The target was a MoaD/ThiS family protein from a Candidatus Bathyarchaeota archaeon.

Target sequence: MVTVYVEFRGEAKRRLGIDKLTVELPENASFIELLEELERKFGWSFKDEFVDESTGSLNSKVVVLVNKTPLRRDFRLLKLKNGDTVVLFPHTVCGG

Starting antibody Fv, with VH and VL each numbered sequentially: VH: QVQLVQSGAELKKPGSSVKVSCKASGYTSDDEPMNWVKQAPGQGLEWIGRILPAVGLPHYNQDFKDKATLTVDKSTNTAYMELSSLRSEDTAVYYCARERENALADWGQGTLVTVSS VL: DIQMTQSPSTLSASVGDRVTITCKASENVSYYLSWYQQKPGKAPKLLIYGISSLHTGVPSRFSGSGSGTDFTLTISSLQPDDFATYYCGQTRSRPSTFGQGTKVEVK

All structures and binding outcomes described here were computer predictions, not measurements.

## Mutant 1: VL 31 and 91

VL p.Tyr31Trp with VL p.Thr91Val gave a better predicted binder, which became the current lead. VL Tyr31 had rested against target Met1 and Pro26, and the larger indole extended that contact to Glu24 and Leu25. VL Val91 kept the backbone hydrogen bond to target Arg40, while VH Asn102 stopped packing against that arginine. The broader ring probably supplied the gain, although neither substitution was tested alone.

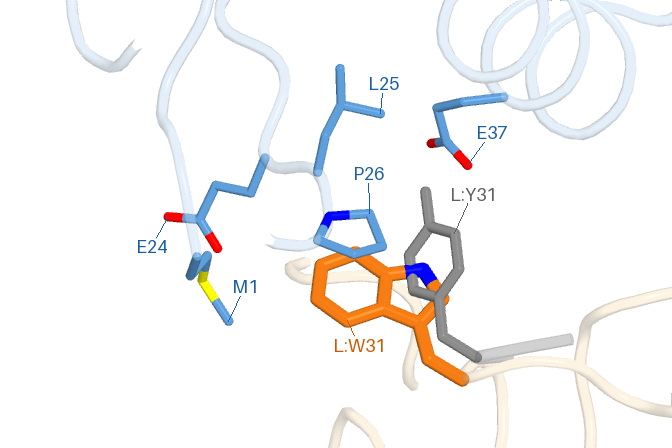
VL p.Tyr31Trp, with the old side chain gray, the new one orange, and target Met1, Glu24, Leu25, Pro26 and Glu37 blue. Only one of the repeated predictions is pictured each time, with dashes for its possible hydrogen bonds; the text counts only contacts that most of the models share.

## Mutant 2: VH 33 and VL 32

With VH p.Pro33Val and VL p.Tyr32Trp, predicted affinity was lower than for the current lead. The valine settled against target Lys41, which the proline had only grazed. The tryptophan lay against target Glu37 and Arg40 but lost the tyrosine's hydrogen bond to Glu37, and the bond from VH Asn102 to Arg40 also went. Extra packing apparently did not compensate for these polar contacts.

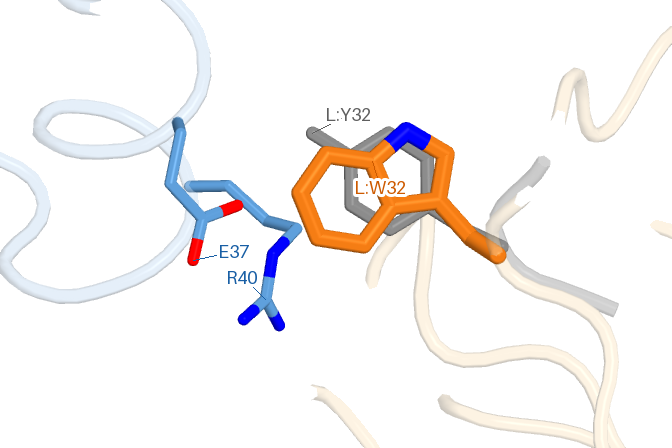
VL p.Tyr32Trp beside target Glu37 and Arg40.

## Mutant 3: VH 31 and VL 92

VH p.Asp31Gly and VL p.Arg92His left predicted affinity about the same and were not kept. Glycine gave up the aspartate's packing against target Leu21 and its backbone hydrogen bond to target Lys41, while VL 92 remained marginal to target Arg40. The lost contacts seemed to contribute little in this setting.

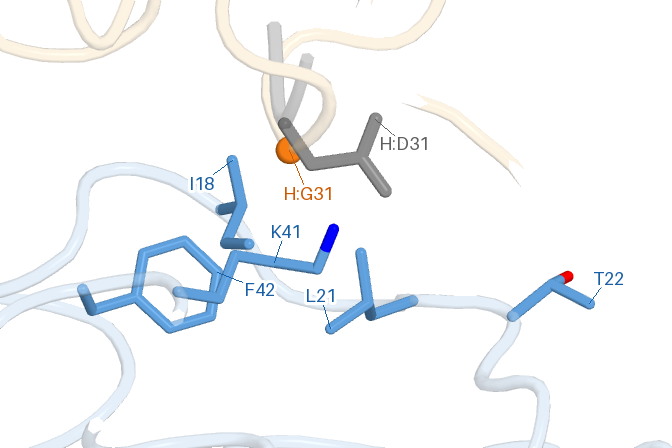
VH p.Asp31Gly with target Ile18, Leu21, Thr22, Lys41 and Phe42.

## Mutant 4: VH 102 and VL 95

The mutant carrying VH p.Asn102Gln and VL p.Pro95Thr was predicted to bind far more weakly. VH Asn102 had hydrogen-bonded to target Arg40, whereas VL Pro95 had made no consistent contact. The mutant could not be placed reliably on the target, so there were no new contacts to interpret. A longer amide or a loosened CDR-L3 might have been responsible.

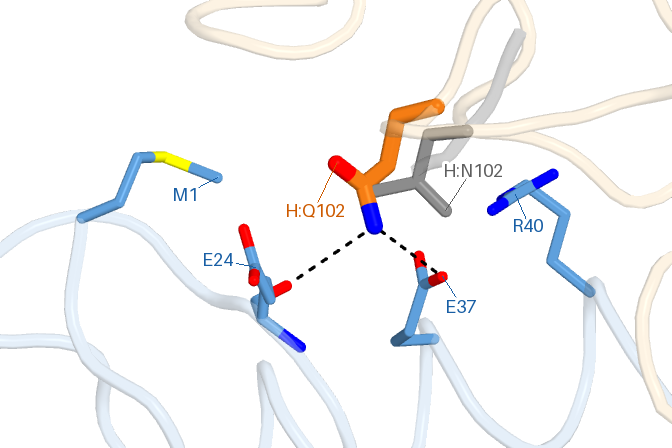
VH p.Asn102Gln with target Met1, Glu24, Glu37 and Arg40.

## Mutant 5: VL 31 and 94

VL p.Trp31Tyr with VL p.Arg94Ile made a much poorer predicted binder, again without a trustworthy binding geometry. Tyrosine at VL 31 had been compatible with the starting complex, so suspicion fell mainly on the isoleucine. VL Arg94 had hydrogen-bonded to the backbone of target Arg40, something a hydrocarbon side chain could not do.

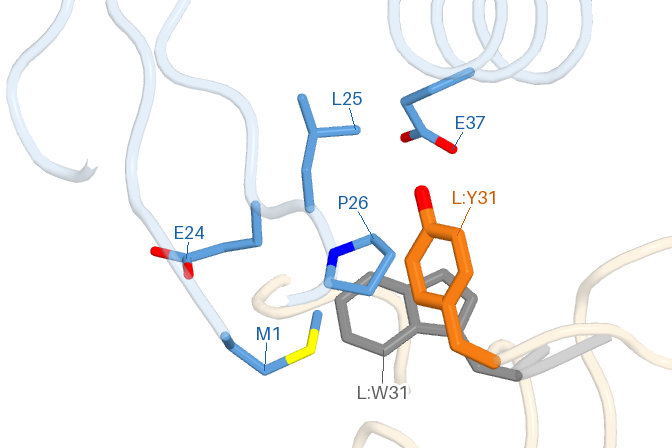
VL p.Trp31Tyr with target Met1, Glu24, Leu25, Pro26 and Glu37.

## Mutant 6: VH 33, 101 and 102, and VL 91

VH p.Pro33Asp, p.Glu101His and p.Asn102Leu, together with VL p.Val91Thr, raised predicted affinity greatly, and this mutant became the current lead. VH Asp33 formed a salt bridge with target Lys41. VH Glu101 had put a negative charge next to target Glu24, whereas histidine hydrogen-bonded to that residue through backbone and side chain and leaned on target Met1. VH Leu102 also met Met1, giving up the asparagine's bond to target Arg40, and the restored VL Thr91 kept its backbone bond to that arginine.

Elsewhere, VH Asp31 exchanged its bond to target Lys41 for hydrogen bonds and packing with Thr22, while VH Ala54 and Val55 left target Gly17 and Leu16. Better charge matching was a plausible source of the gain, but no single substitution could be credited.

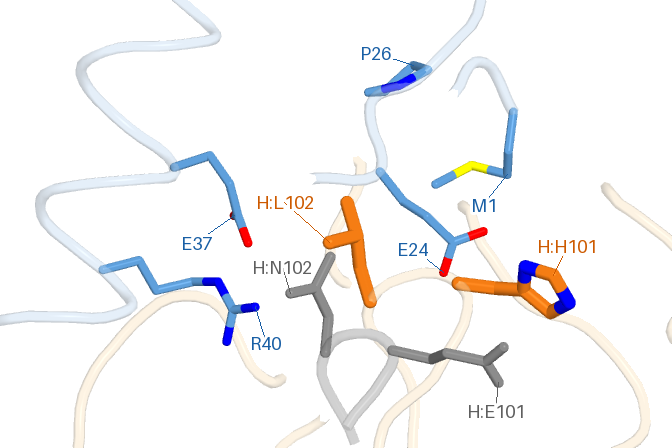
VH p.Asn102Leu and p.Glu101His with target Met1, Glu24, Pro26, Glu37 and Arg40.

## Mutant 7: VH 54 and 57

Together, VH p.Ala54Leu and p.Leu57Asp were expected to hurt binding. The new leucine reached target Ile18, but the aspartate lost the faint contact that VH Leu57 had with target Phe42. VL Arg94 gained a hydrogen bond to the backbone of target Lys41, yet like charges also drew together, VH Arg50 with target Lys41 and VH Glu99 with target Glu37. Those repulsions, or a carboxylate near a hydrophobic patch, may have outweighed the gains.

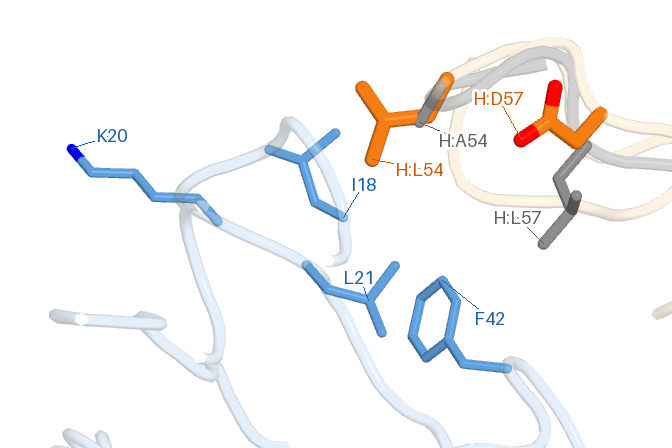
VH p.Ala54Leu and p.Leu57Asp with target Ile18, Lys20, Leu21 and Phe42.

## Mutant 8: VH 31, 100 and 101, and VL 32

After VH p.Asp31Glu, p.Arg100Ala and p.His101Met, plus VL p.Tyr32His, predicted affinity was far lower. VH Glu31 preserved the hydrogen bonds to target Thr22, and VH 100 stayed peripheral. VH Met101 kept the backbone bond to target Glu24 but lost the histidine's side-chain bond and its contact with Met1. The shorter VL His32 neither bonded to target Glu37 nor packed against Arg40. These losses probably dominated, despite a new salt bridge from VL Arg92 to target Glu36 and packing of VH Leu57 against target Phe42.

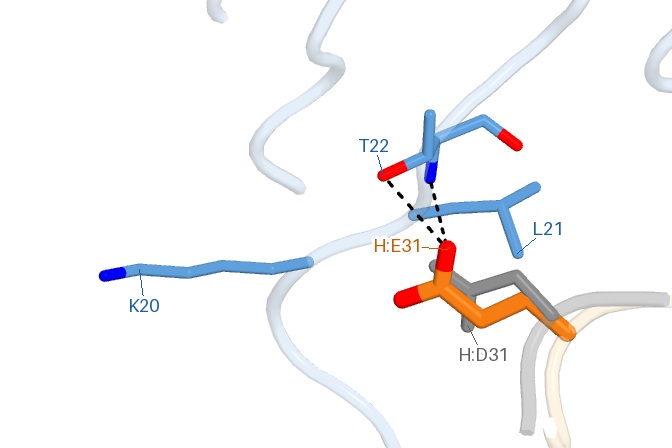
VH p.Asp31Glu beside target Lys20, Leu21 and Thr22.

## Mutant 9: VH 54 and 102

VH p.Ala54Asn with VH p.Leu102Lys was a poorer predicted binder. The asparagine, like the alanine, only brushed target Ile18. The lysine left target Met1 to lie against Glu24 and Glu37, forming a salt bridge with the latter but bringing its positive charge close to target Arg40. Among other shifts, VH Asp31 lost part of its hold on target Thr22. The mixed charges around the lysine may have offset its salt bridge.

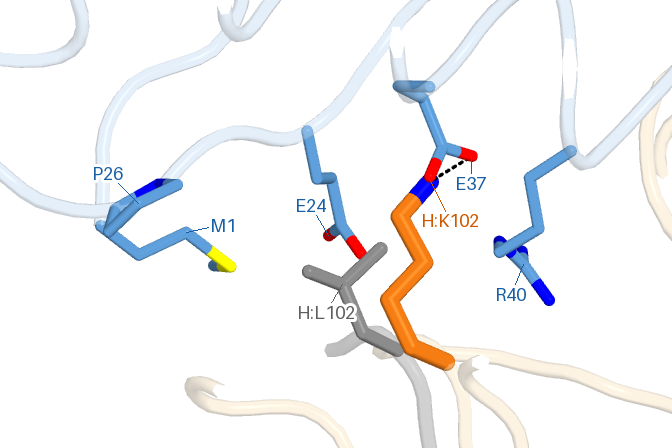
VH p.Leu102Lys among target Met1, Glu24, Pro26, Glu37 and Arg40.

## Mutant 10: VL 30 and 95

With VL p.Ser30Lys and p.Pro95Thr, the Fv was predicted to bind more tightly, and both substitutions entered the current lead. The serine had made no lasting contact, whereas the long, cationic lysine reached target Glu36 in a salt bridge, the likeliest source of the gain. VL Thr95 stayed off the target, though it may have adjusted the loop, and it was evidently tolerable here despite its presence in mutant 4. VL Arg94 now packed against target Arg40 and VH Leu57 against target Phe42, while VH Glu99 came near the like-charged target Glu37.

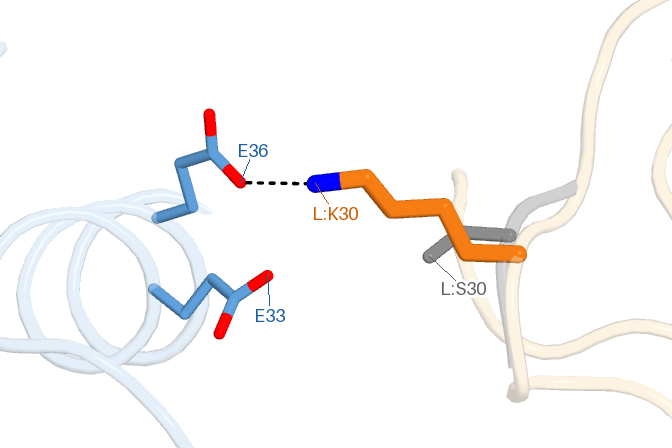
VL p.Ser30Lys with target Glu33 and Glu36.

## Mutant 11: VH 32, 101 and 102, and VL 31

VH p.Glu32Leu, p.His101Tyr and p.Leu102Gln, with VL p.Trp31Tyr, made no appreciable difference to predicted binding, so the current lead stood. VH Tyr101 lost the side-chain bond to target Glu24, but VH Arg100 gained a salt bridge to it. VH Gln102 stayed against target Met1 and added hydrogen bonds to Glu37 and the Glu24 backbone, so glutamine, also present in mutant 4, was not inherently unsuitable. VL Tyr31 covered target Pro26 and Glu33 as tryptophan had, and VH 32 remained out of contact. Gains and losses appeared to balance.

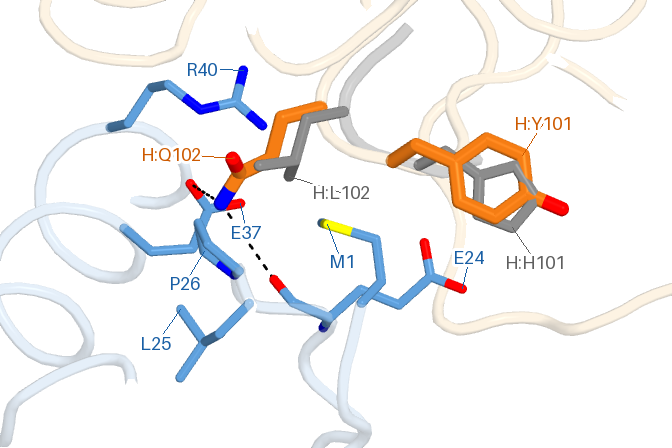
VH p.Leu102Gln and p.His101Tyr with target Met1, Glu24, Leu25, Pro26, Glu37 and Arg40.

## Mutant 12: VH 50 and VL 93

VH p.Arg50Glu and VL p.Ser93Trp lowered predicted affinity. Reversing the charge at VH 50 removed a like-charge pairing with target Arg40, but also the hydrogen bond to its backbone, and the shorter glutamate formed no salt bridge in return. The tryptophan found no stable partner, and VH Leu57 slipped off target Phe42. The bond from VH Arg50 may have been worth more than the repulsion cost.

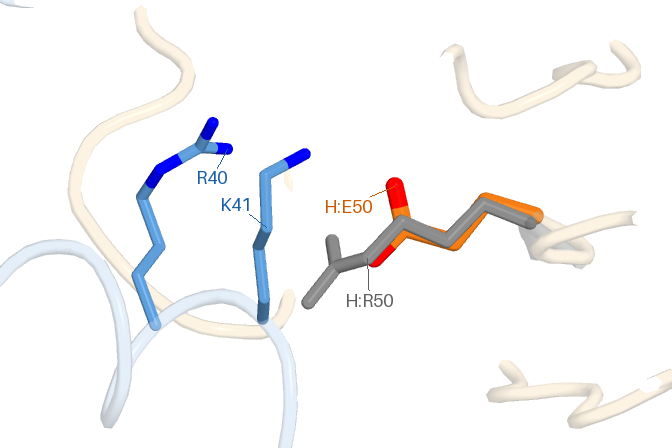
VH p.Arg50Glu with target Arg40 and Lys41.

## Mutant 13: VH 102 and VL 32

The combination of VH p.Leu102Ile and VL p.Tyr32Phe was predicted to bind more weakly. Isoleucine met target Met1 just as leucine had. Phenylalanine, lacking the hydroxyl, lost the hydrogen bond to target Glu37 and the packing against Arg40 as well. VL Trp31 also left target Glu33, and VL Thr91 lost its backbone bond to target Arg40, suggesting that the hydroxyl had helped seat this whole part of VL.

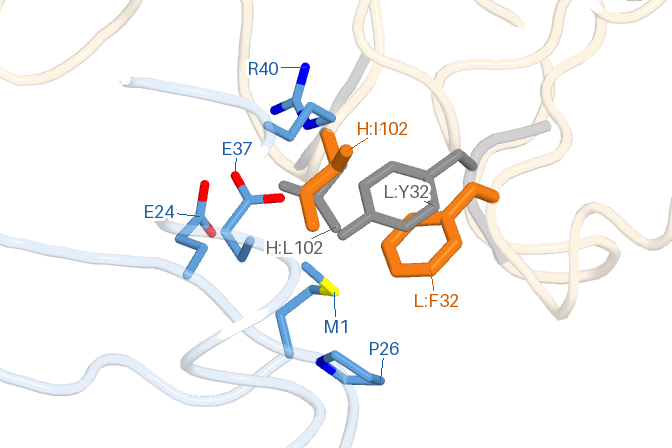
VH p.Leu102Ile and VL p.Tyr32Phe with target Met1, Glu24, Pro26, Glu37 and Arg40.

## Mutant 14: VL 91 and 92

VL p.Thr91Trp with VL p.Arg92Trp produced a far poorer predicted binder. VL Trp92 gained packing against target Glu36, but VL Trp91 lost the backbone hydrogen bond to target Arg40 that both threonine and valine had supported. Adjacent bulky rings probably kept the loop's main chain from approaching that arginine.

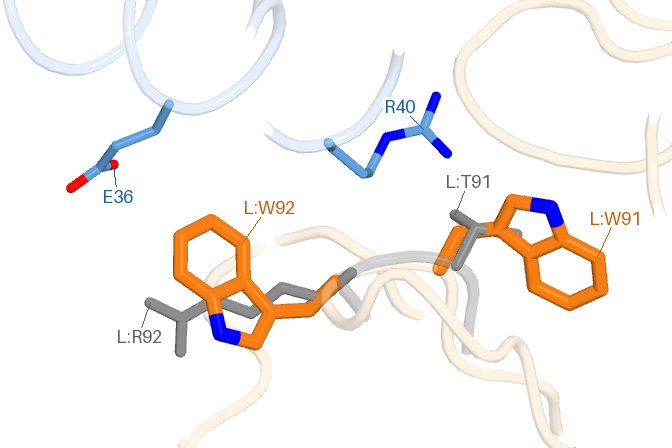
VL p.Arg92Trp and p.Thr91Trp with target Glu36 and Arg40.

## Mutant 15: VH 99 and VL 32

VH p.Glu99Ser and VL p.Tyr32Lys were expected to hurt binding severely. Serine relieved the repulsion with target Glu37 but sacrificed the salt bridge to target Arg40. Lysine formed a salt bridge with Glu37, yet replaced the ring that had lain against Arg40 with a positive charge. The target arginine thus lost its counter-charge and gained a repelling neighbour, a likely reason for the large drop.

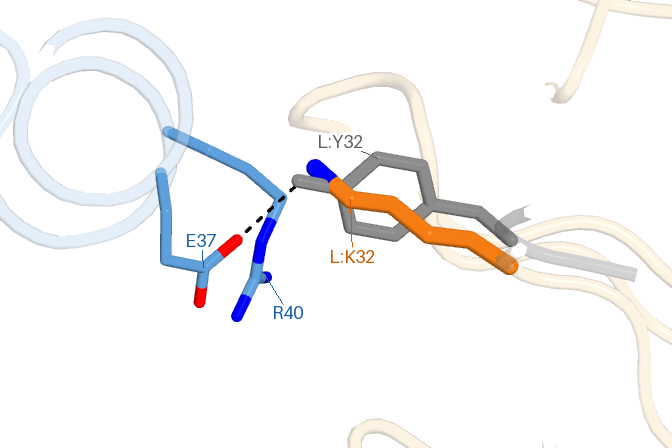
VL p.Tyr32Lys beside target Glu37 and Arg40.

## What the predictions favored

The best design was mutant 10, a far better predicted binder than the starting Fv. It carried VH p.Pro33Asp, p.Glu101His and p.Asn102Leu, and VL p.Ser30Lys, p.Tyr31Trp and p.Pro95Thr.

Final sequence: VH: QVQLVQSGAELKKPGSSVKVSCKASGYTSDDEDMNWVKQAPGQGLEWIGRILPAVGLPHYNQDFKDKATLTVDKSTNTAYMELSSLRSEDTAVYYCARERHLALADWGQGTLVTVSS VL: DIQMTQSPSTLSASVGDRVTITCKASENVKWYLSWYQQKPGKAPKLLIYGISSLHTGVPSRFSGSGSGTDFTLTISSLQPDDFATYYCGQTRSRTSTFGQGTKVEVK

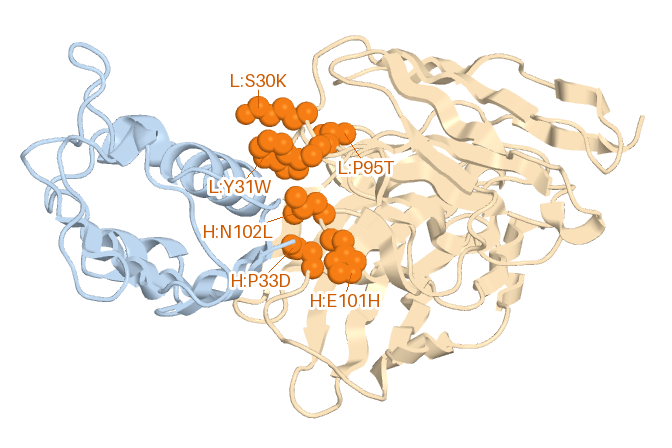
The whole final complex, with the target pale blue, the binder pale orange, and side chains that differ from the start as orange spheres.

The predictions favored a binder organized around target Arg40, with an acid at VH 99, arginines at VH 50 and VL 94 to bond to its backbone, and a small residue at VL 91. Tyrosine suited VL 32, where its ring lay against target Arg40 and its hydroxyl reached Glu37. Every mutant that replaced it was a poorer predicted binder, though each also carried other substitutions.

Around that centre, the favored designs matched charges, with VH Asp33 facing target Lys41 and VL Lys30 facing target Glu36. They offered target Met1 and Glu24 an uncharged ring at VH 101 and leucine or, in one combination, glutamine at VH 102. An aromatic at VL 31 covered target Pro26, and aliphatic residues at VH 52, 55 and 57 met target Ile18 and Phe42. As far as combined substitutions could show, the things to avoid were acids at VH 57 and 101, positive charges near target Arg40 at VH 102 or VL 32, bulky rings at VL 91 and 92 together, and extra packing bought at the cost of the hydrogen bond to target Glu37.